Biochemist: The target is the flagellar protein FliL from Roseivivax halodurans: MIVNITALTLSGRITSRFLKIDAVILYDPEIAGADEISARYLYIRDSFQDYMRQLGESDLEGSAGLARLKSELLRRARAVSGSDAPREILIADMVIQ

The starting antibody Fv, numbered sequentially along each chain, is: VH: QVQLVQSGAEVKKPGASVKVSCKVSGYTFTRYVIHWVRQAPGKGLEWMGGFITVVDSPIYAQKFQGRVTMTEDTSTDTAYMELSSLRSEDTAVYYCATEDLSTSGPHALDPWGQGTLVTVSS VL: QSVVTQPPSVSAAPGQKVTISCSGSSSNIGIYAFSWYQQLPGTAPKLLIYDNNKRPSGIPDRFSGSKSGTSATLGITGLQTGDEADYYCGTLDGHVPGGVFGGGTKLTVL

Computed backbone of the complex, before any changes:
């Protein structure tokens, strides 16, 4: 199912630019613990926001930057839910302001 | 058996910071949230936030965002809560407590530390 | 302000039954599991009920829990003077904005 995760962070303390990302967690409902994705939604969201707060613009450059972002968010979704049910992270929208 | 042992009582002046420790012992799992809950004298329990160990990430109650920092040192199995810009209304007993994040976790706090009294007085 | 509310006090005689309510806002839909905690005077809280109606090992069956929608109830039968304590409901379900705990209910056994 689709879970929208929004994080606001960008670069160091000198800049006021913000990053807003809508992420979608694709998961397999047949894997044990899939229900925990919904039950722990805010833990998952806040762990995503904590990771993104650590990122600068250079961390998001190119296809390698996006791949690292998706990989870490997937790792966090699995770790926090306690399940391998999360299969993929899709970035549905990304806005830098 | 899991035990949470907290640091001793502290007396602080307004404007100072306090850092309370919570040592976890007897724990065989690494998948938990260490929660921090405070209780002012004669008042109820107030959730402050927690630290999600498996992703090294804090989660803070909105009321405390900007004043609180929650961390963990995995080499010593010790969690920390630091509250800055202390005011008299921050006088409370501060508890740590654990939540098990296993697939079948109970969605509850068990066990609790013994509590740490922090007194903020001029 | 707690997202969930509890009566500030309840009382009953030894041997009687009491219930303590924990009422959620009608607009909140993300409460999956309630827990209940007992706090004896001068001690840390202790888990009594998790996942709405389950007891941890060592909690006697005269303590019971139930859930209806966004509201929960703790039941205590066969009241003893040692049950005199503060009781808190709570939810760790992060879909509910605001507080994790109810305001607490003081149980007096007369």
């Amino acid at each position: 199912m689709i879970v929208n995760i929004t994080a606001l962070t960008l670069s160091g303390r000198i800049t006021s630019r913000f990053l807003k990302i809508d992420a979608v967690i694709l998961y397999d409902p047949e894997i044990a613990g899939a229900d925990e994705i919904s039950a722990r939604y805010l833990y998952i969201r806040d762990s995503f926001q904590d990771y993104m707060r650590q990122l600068g613009e250079s961390d998001l450059e190119g296809s390698a930057g996006l791949a690292r972002l998706k990989s870490e968010l997937l790792r966090r979704a699995r770790a926090v839910s306690g399940s391998d049910a999360p299969r993929e992270i899709l970035i549905a929208d990304m806005v830098i302001q | 058996q899991v035990q949470l042992v907290q640091s001793g009582a502290e007396v602080k002046k307004p404007g100072a910071s306090v850092k309370v420790s919570c040592k976890v012992s007897g724990y065989t799992f690494t998948r938990y949230v260490i929660h921090w809950v405070r209780q002012a004298p004669g008042k109820g329990l107030e959730w402050m936030g927690g630290f999600i160990t498996v992703v090294d990430s804090p989660i803070y109650a909105q009321k405390f965002q900007g004043r609180v920092t929650m961390t963990e040192d995995t080499s010593t199995d010790t969690a920390y809560m630091e509250l800055s810009s202390l005011r008299s209304e921050d006088t409370a007993v501060y508890y740590c407590a654990t939540e098990d994040l296993s697939t079948s976790g109970p969605h509850a706090l068990d066990p609790w530390g013994q509590g740490t009294l922090v007194t903020v007085s001029s | 302000q707690s997202v969930v509310t509890q009566p500030p006090s309840v009382s009953a005689a030894p041997g009687q039954k009491v219930t303590i309510s924990c009422s959620g806002s009608s607009s909140n839909i993300g409460i999956y599991a309630f827990s209940w905690y007992q706090q004896l005077p001068g001690t840390a809280p202790k888990l009594l009920i998790y996942d709405n109606n389950k007891r941890p090992s060592g909690i006697p069956d005269r303590f019971s829990g139930s859930k209806s929608g966004t509201s929960a109830t703790l039941g205590i039968t066969g009241l003893q003077t040692g049950d005199e304590a503060d009781y808190y409901c709570g939810t760790l379900d992060g879909h509910v904005p605001g507080g994790v705990f109810g305001g607490g209910t003081k149980l007096t056994v007369l």

All structures and binding outcomes here come from computation rather than experiment.

The first step is heavy-chain Ile59Pro with light-chain Asp93Arg/His95Leu. What happens?

Structural biologist: Ile59 rests against target Tyr43 and Asp46, while Asp93 and His95 graze target Ala39 and Leu42, respectively. The variant scores far below the start and has no reliable placement. Proline may distort the contact at position 59, but the light-chain changes could also be responsible.

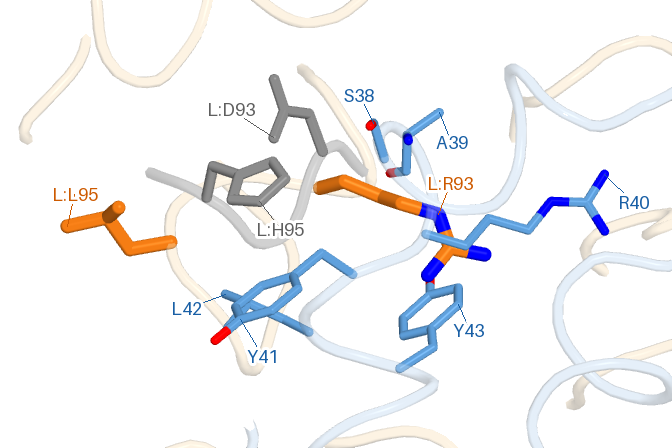
Light-chain Asp93Arg/His95Leu near target Ala39 and Leu42, with old side chains gray, new ones orange and target residues blue. Here and below, any dashes link polar atoms that lie close in one sampled model; the description keeps to bonds found in a majority of the models.

Biochemist: What about heavy-chain Gly105Ser?

Structural biologist: This CDR-H3 glycine only brushes target Arg40. Serine comes out ahead in the prediction, giving a new working design. It too hardly touches Arg40, but heavy-chain Arg31 gains contacts with target Val80 and Gly82, and heavy-chain Val54 with Val80. Heavy-chain Ser102 and Thr103 lose hydrogen bonds. Serine may act indirectly, by restricting the loop's shape.

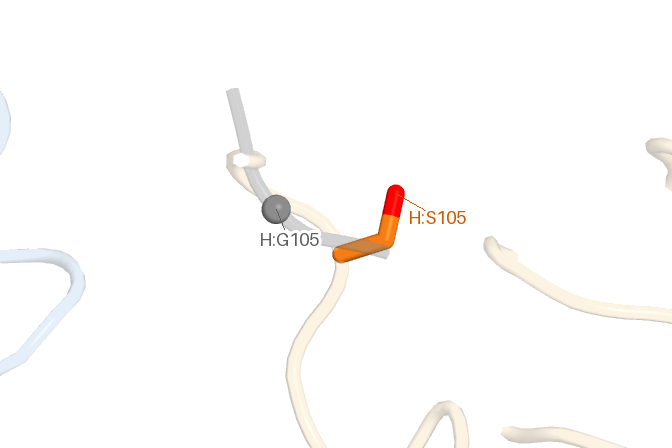
Heavy-chain Gly105Ser, with no target residue near enough to draw.

Biochemist: And heavy-chain Tyr32Leu/Ile59Leu/Pro106Gln/His107Phe?

Structural biologist: Ile59 meets target Tyr43 and Asp46, Pro106 skims target Ala39 and Arg40, and the others lack steady contacts. This is a better predicted binder, so all four carry forward. Leu59 keeps the same partners, Gln106 hydrogen-bonds to the backbone of target Ala39, and Phe107 grazes target Tyr43, which loses its hydrogen bond to heavy-chain His35. The new bond may help, but no single change can be credited.

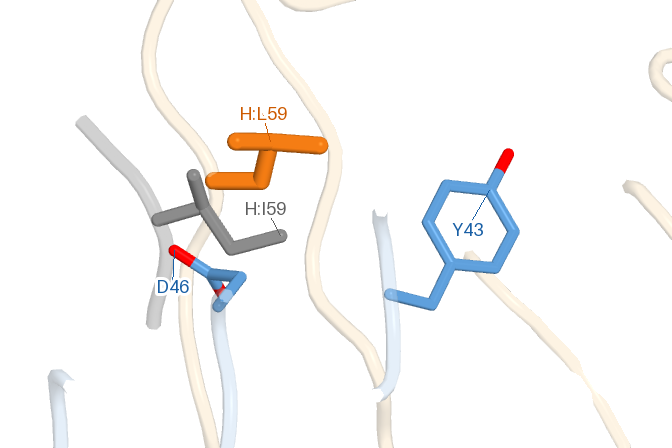
Heavy-chain Ile59Leu beside target Tyr43 and Asp46.

Biochemist: How does heavy-chain Asp100Gln fare?

Structural biologist: The aspartate, in CDR-H3, has no stable target contact. The variant scores about level with the working design and is not kept. Target Arg40 gains hydrogen bonds to the backbones of heavy-chain Gln100 and Ser105, plus a salt bridge to heavy-chain Glu99, yet these bring no clear advantage.

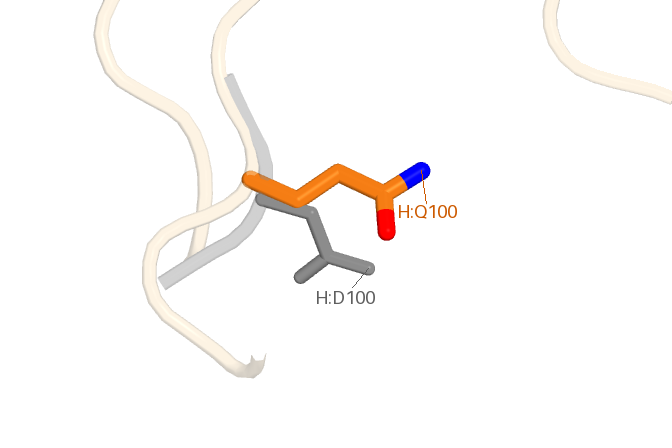
Heavy-chain Asp100Gln, with no target residue within drawing range.

Biochemist: What comes of heavy-chain His35Asp/Val55Asp/Glu99Lys?

Structural biologist: His35 brushes target Tyr43, Glu99 hydrogen-bonds to it, and Val55 nestles among target Ser47, Arg76 and Val80. By the model, the variant is far less likely to bind, and no dependable complex emerges. Burying a charge beside Val80 could be costly, as could reversing the charge next to Tyr43.

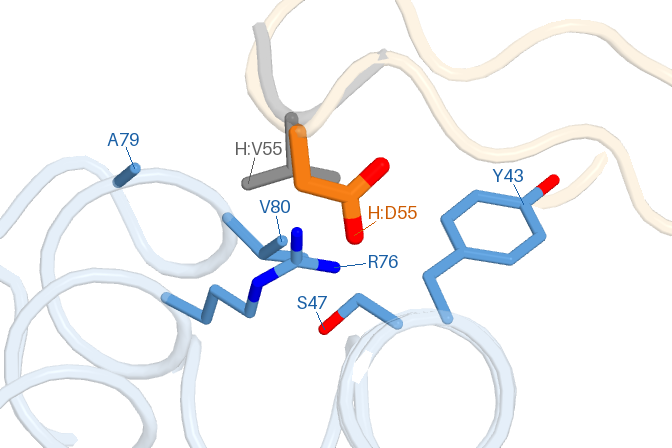
Heavy-chain Val55Asp among target Ser47, Arg76 and Val80.

Biochemist: And heavy-chain Val33Trp/Ser104Arg with light-chain Leu92Phe?

Structural biologist: Val33 lies against target Tyr43, Ser104 grazes target Glu36, and Leu92 meets target Leu42. The combination scores far below the working design, with its position uncertain. All three replacements are bulkier, so crowding is plausible.

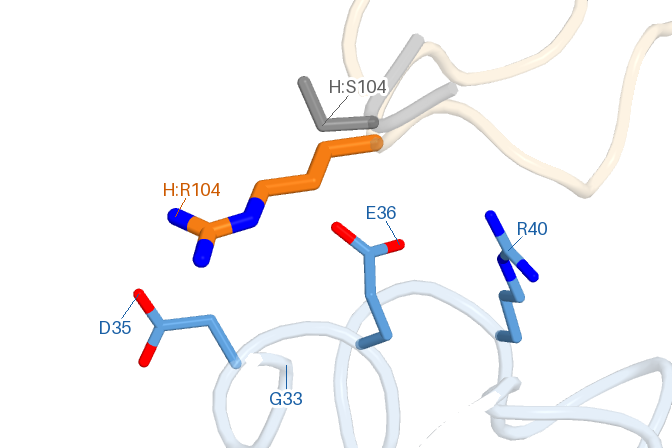
Heavy-chain Ser104Arg near target Asp35, Glu36 and Arg40.

Biochemist: What about heavy-chain Val33Ile/Ser57Leu/Pro58Glu with light-chain Leu92Arg?

Structural biologist: Val33 and Leu92 have those same partners. In CDR-H2, Ser57 hydrogen-bonds to target Asp50 and Arg76, and Pro58 skims target Asp46 and Asp50. These changes are predicted to impair binding severely. No trustworthy structure results, but leucine lacks serine's hydroxyl, and glutamate might be repelled by the target's aspartates.

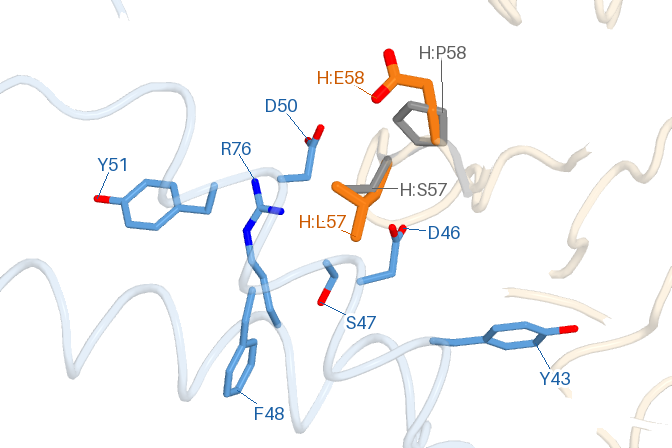
Heavy-chain Ser57Leu/Pro58Glu near target Asp46, Asp50 and Arg76.

Biochemist: How does heavy-chain Pro58Gly/Leu101Met with light-chain Gly98Gln do?

Structural biologist: Pro58 borders those aspartates, Leu101 leans on target Arg40 and Tyr43, and Gly98 brushes target Leu42. The variant comes out behind in the prediction. Met101 additionally reaches target Val80, but heavy-chain Ser57 trades its hydrogen bonds with target Asp50 and Arg76 for bonding to target Asp46. Perhaps the rigid proline helps aim that serine.

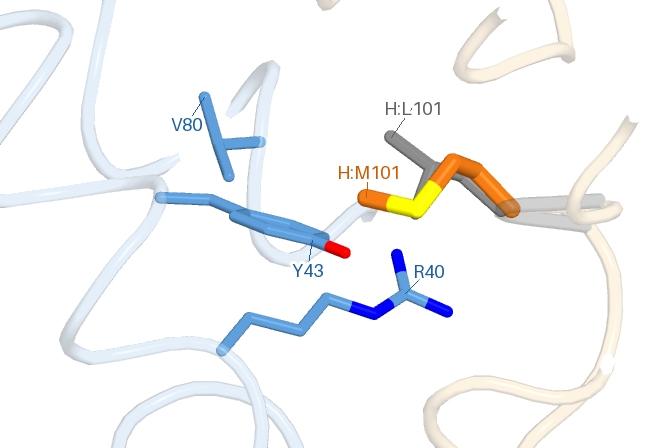
Heavy-chain Leu101Met with target Arg40, Tyr43 and Val80.

Biochemist: And heavy-chain Asp100Gln/Gln106Pro/Phe107Met?

Structural biologist: Asp100 has no steady partner, Gln106 bonds to target Ala39, and Phe107 lightly touches target Tyr43. The set is predicted to improve binding and enters the working design. The restored Pro106 fits against target Ala39 and Arg40. That arginine gains a salt bridge to heavy-chain Glu99 and bonds to the backbone of heavy-chain Ser104 instead of Leu101 and Thr103. Asp100Gln alone gave the bridge without benefit, so the other changes probably contribute.

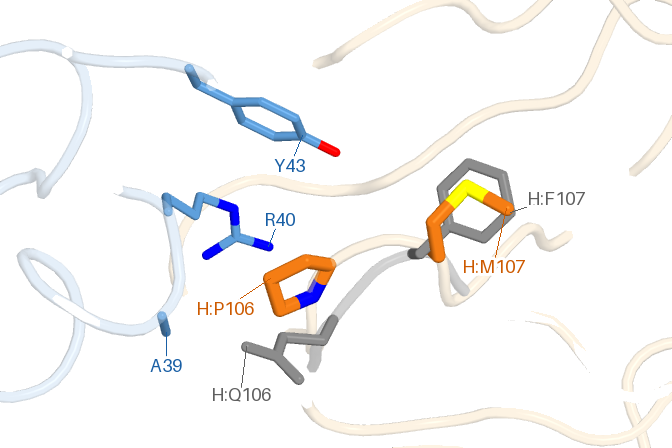
Heavy-chain Gln106Pro/Phe107Met beside target Ala39, Arg40 and Tyr43.

Biochemist: What follows from heavy-chain Val54Phe/Ser57Lys/Leu101Asp with light-chain Tyr32Phe?

Structural biologist: Val54 covers target Ala79 and Val80, Ser57 bonds to target Asp50 and Arg76, Leu101 meets target Arg40, and Tyr32 meets target Leu42. This is a much poorer predicted binder, with no settled placement. Lysine may fit badly beside Arg76, though several contacts change at once.

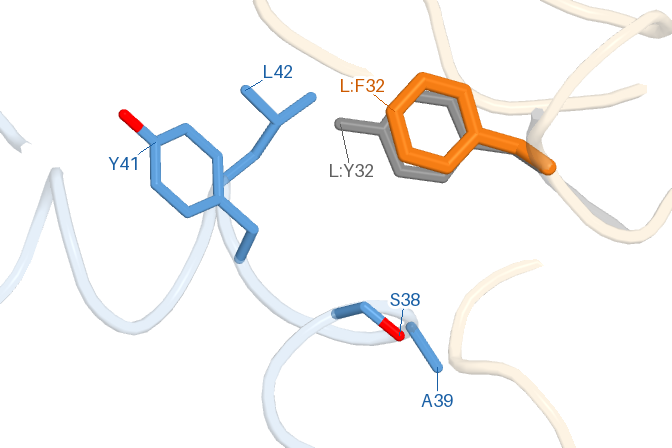
Light-chain Tyr32Phe near target Ser38, Tyr41 and Leu42.

Biochemist: And heavy-chain Pro58Leu/Ser105Pro with light-chain Gly98Ile?

Structural biologist: All make glancing contacts: Pro58 with target Asp46 and Asp50, Ser105 with target Arg40, and Gly98 with target Leu42. The variant falls far behind in the prediction and cannot be placed reliably. Such slight contacts explain little, but exchanging prolines and glycine may reshape the loops.

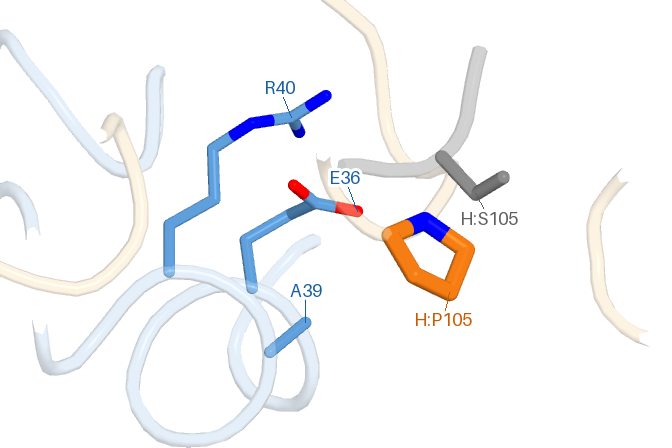
Heavy-chain Ser105Pro near target Glu36, Ala39 and Arg40.

Biochemist: What does heavy-chain Val55Gln do?

Structural biologist: The valine sits among target Ser47, Arg76 and Val80. Glutamine scores far below it and yields no convincing complex. The site seems to favor a compact nonpolar side chain, which also fits the earlier step containing aspartate here.

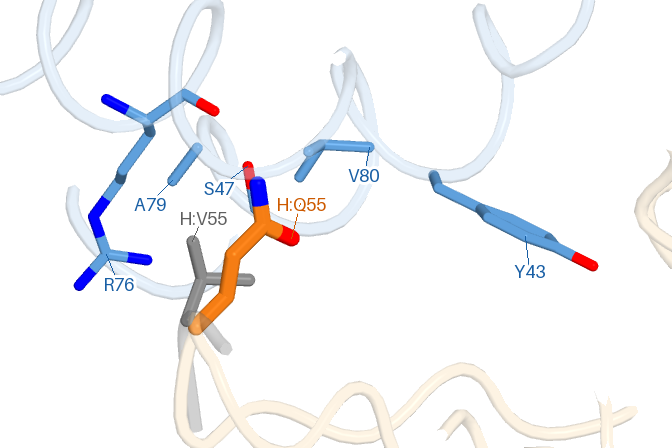
Heavy-chain Val55Gln among target Ser47, Arg76 and Val80.

Biochemist: And light-chain Tyr32Phe by itself?

Structural biologist: This CDR-L1 tyrosine rests on target Leu42. With phenylalanine, the antibody is much less likely to bind, by the model, and its placement is uncertain. Only a hydroxyl is removed, so that group appears important, although the contacts do not show why. This change might alone account for the earlier combination that included it.

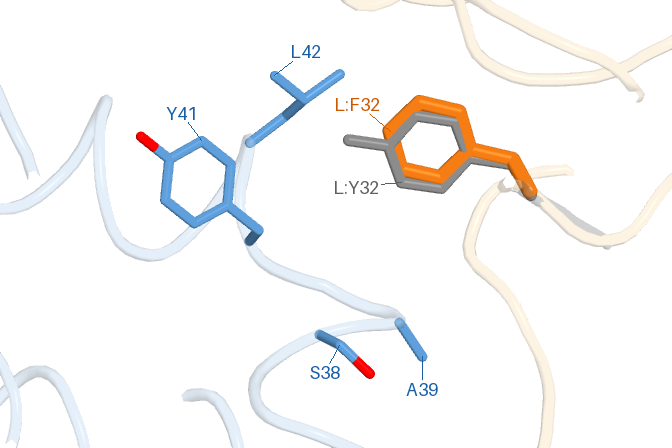
Light-chain Tyr32Phe beside target Ala39, Tyr41 and Leu42.

Biochemist: How about heavy-chain Ile52Phe/Val54Phe/Ser104Ala?

Structural biologist: Ile52 presses on target Tyr43, Val54 on target Ala79 and Val80, and the Ser104 backbone bonds to target Arg40. The result is a far poorer predicted binder without a dependable structure. Alanine could keep a backbone bond, so the bulky rings are the likelier cause.

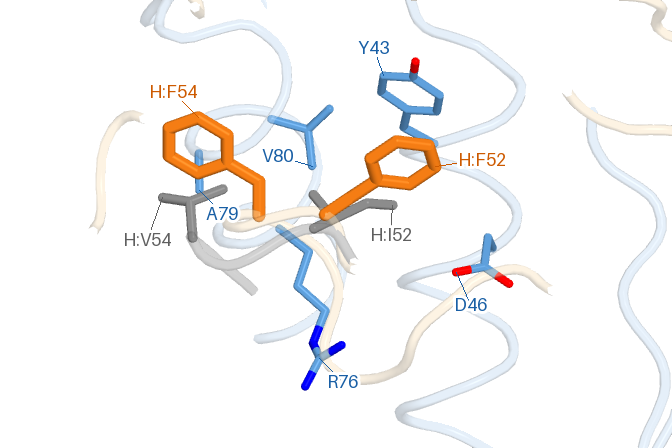
Heavy-chain Ile52Phe/Val54Phe near target Tyr43, Ala79 and Val80.

Biochemist: And heavy-chain Asp56Met/Ser104Tyr with light-chain Gly98Arg?

Structural biologist: Asp56 grazes target Asp50, Ser104 bonds to target Arg40, and Gly98 brushes target Leu42. This scores far below the working design, and its contacts cannot be trusted. There may be too little room for tyrosine and arginine where serine and glycine sit.

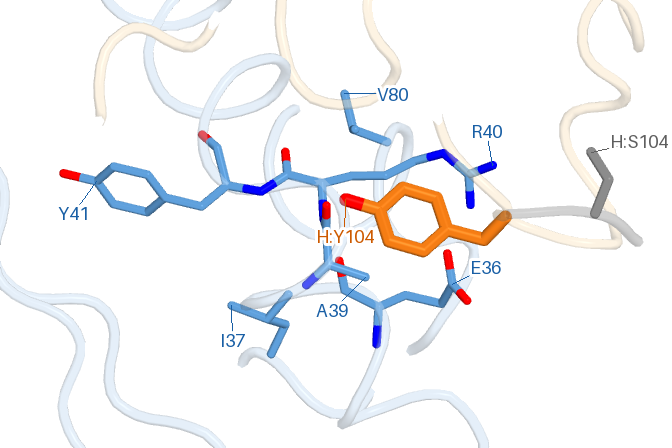
Heavy-chain Ser104Tyr near target Glu36, Arg40 and Tyr41.

Biochemist: What happens with heavy-chain Ser57Tyr/Ser102Asn/Pro106Tyr?

Structural biologist: Ser57 links target Asp50 and Arg76, Ser102 skims target Arg40 and Gly82, and Pro106 lies on target Ala39 and Arg40. The changes are predicted to impair binding greatly, leaving no clear arrangement. Either tyrosine could overfill a site suited to a small residue.

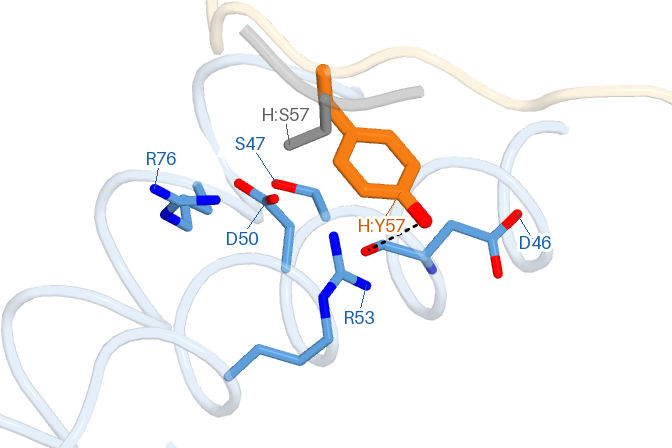
Heavy-chain Ser57Tyr with target Asp50, Arg53 and Arg76.

Biochemist: And heavy-chain Leu32Tyr/Leu59Ile/Gln100Asp, which restores starting residues?

Structural biologist: Leu32 has no steady contact, Leu59 meets target Tyr43 and Asp46, and Gln100 grazes target Arg40. The reversal comes out far behind in the prediction. These positions keep similar contacts, but the antibody shifts: heavy-chain Val55 loses target Ser47, and heavy-chain Ser104 loses its bond to target Arg40. At least one of the three apparently helps position other residues.

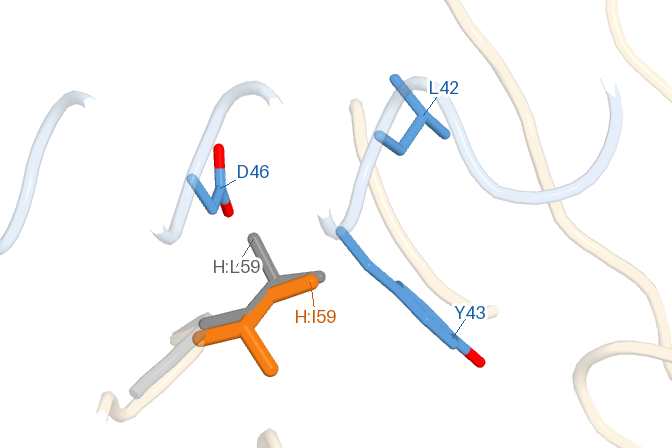
Heavy-chain Leu59Ile beside target Leu42, Tyr43 and Asp46.

Biochemist: What about heavy-chain Ser57Ala/Leu59Pro/Ser102Pro?

Structural biologist: Ser57 bonds to target Asp50 and Arg76, Leu59 touches target Tyr43 and Asp46, and Ser102 borders target Arg40 and Gly82. The variant scores far below the working design and lacks a reliable placement. Alanine removes the bonding hydroxyl, and the prolines may strain the backbone.

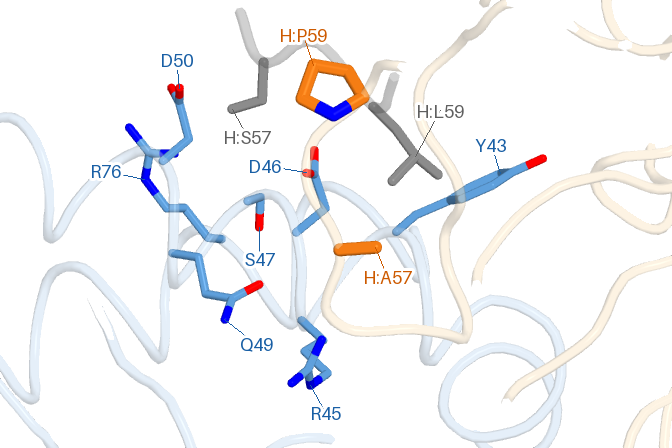
Heavy-chain Ser57Ala/Leu59Pro near target Tyr43, Asp46, Asp50 and Arg76.

Biochemist: Which design is best overall?

Structural biologist: The one carrying heavy-chain Tyr32Leu/Ile59Leu/Asp100Gln/Gly105Ser/His107Met. It is a far better predicted binder than the start, with a confidently modelled interface: VH: QVQLVQSGAEVKKPGASVKVSCKVSGYTFTRLVIHWVRQAPGKGLEWMGGFITVVDSPLYAQKFQGRVTMTEDTSTDTAYMELSSLRSEDTAVYYCATEQLSTSSPMALDPWGQGTLVTVSS VL: QSVVTQPPSVSAAPGQKVTISCSGSSSNIGIYAFSWYQQLPGTAPKLLIYDNNKRPSGIPDRFSGSKSGTSATLGITGLQTGDEADYYCGTLDGHVPGGVFGGGTKLTVL

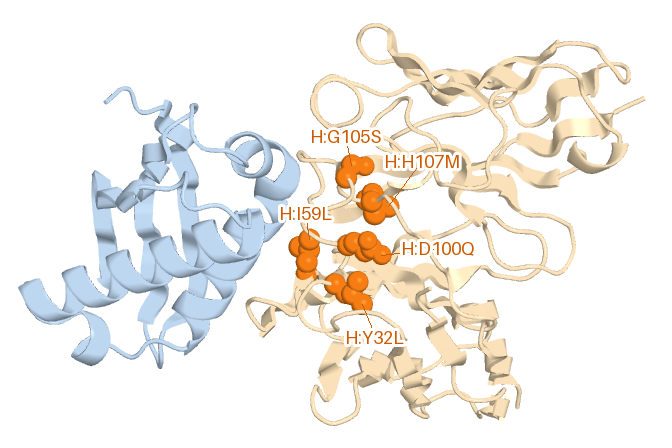
The whole final complex, with the target pale blue, the binder pale orange and side chains that differ from the start as orange spheres.

Biochemist: So what does this target want from a binder?

Structural biologist: The predictions favor aliphatic side chains against its helices: heavy-chain Val33, Ile52 and Leu59 around target Tyr43, and heavy-chain Val54 and Val55 over target Val80. Light-chain Leu92 and Tyr32, hydroxyl included, cover target Leu42.

They also favor a small hydroxyl-bearing residue, heavy-chain Ser57, between target Asp50 and Arg76, and an acidic one, heavy-chain Glu99, at target Arg40 and Tyr43. Heavy-chain Leu101, Pro106 and the Ser104 backbone further hold that arginine.

The clearest things to avoid are heavy-chain Val55Gln and light-chain Tyr32Phe, each predicted to impair binding sharply on its own. Large rings in tight sites, new charges at nonpolar contacts and proline at heavy-chain position 59 also look unfavorable, though that evidence comes only from combined changes.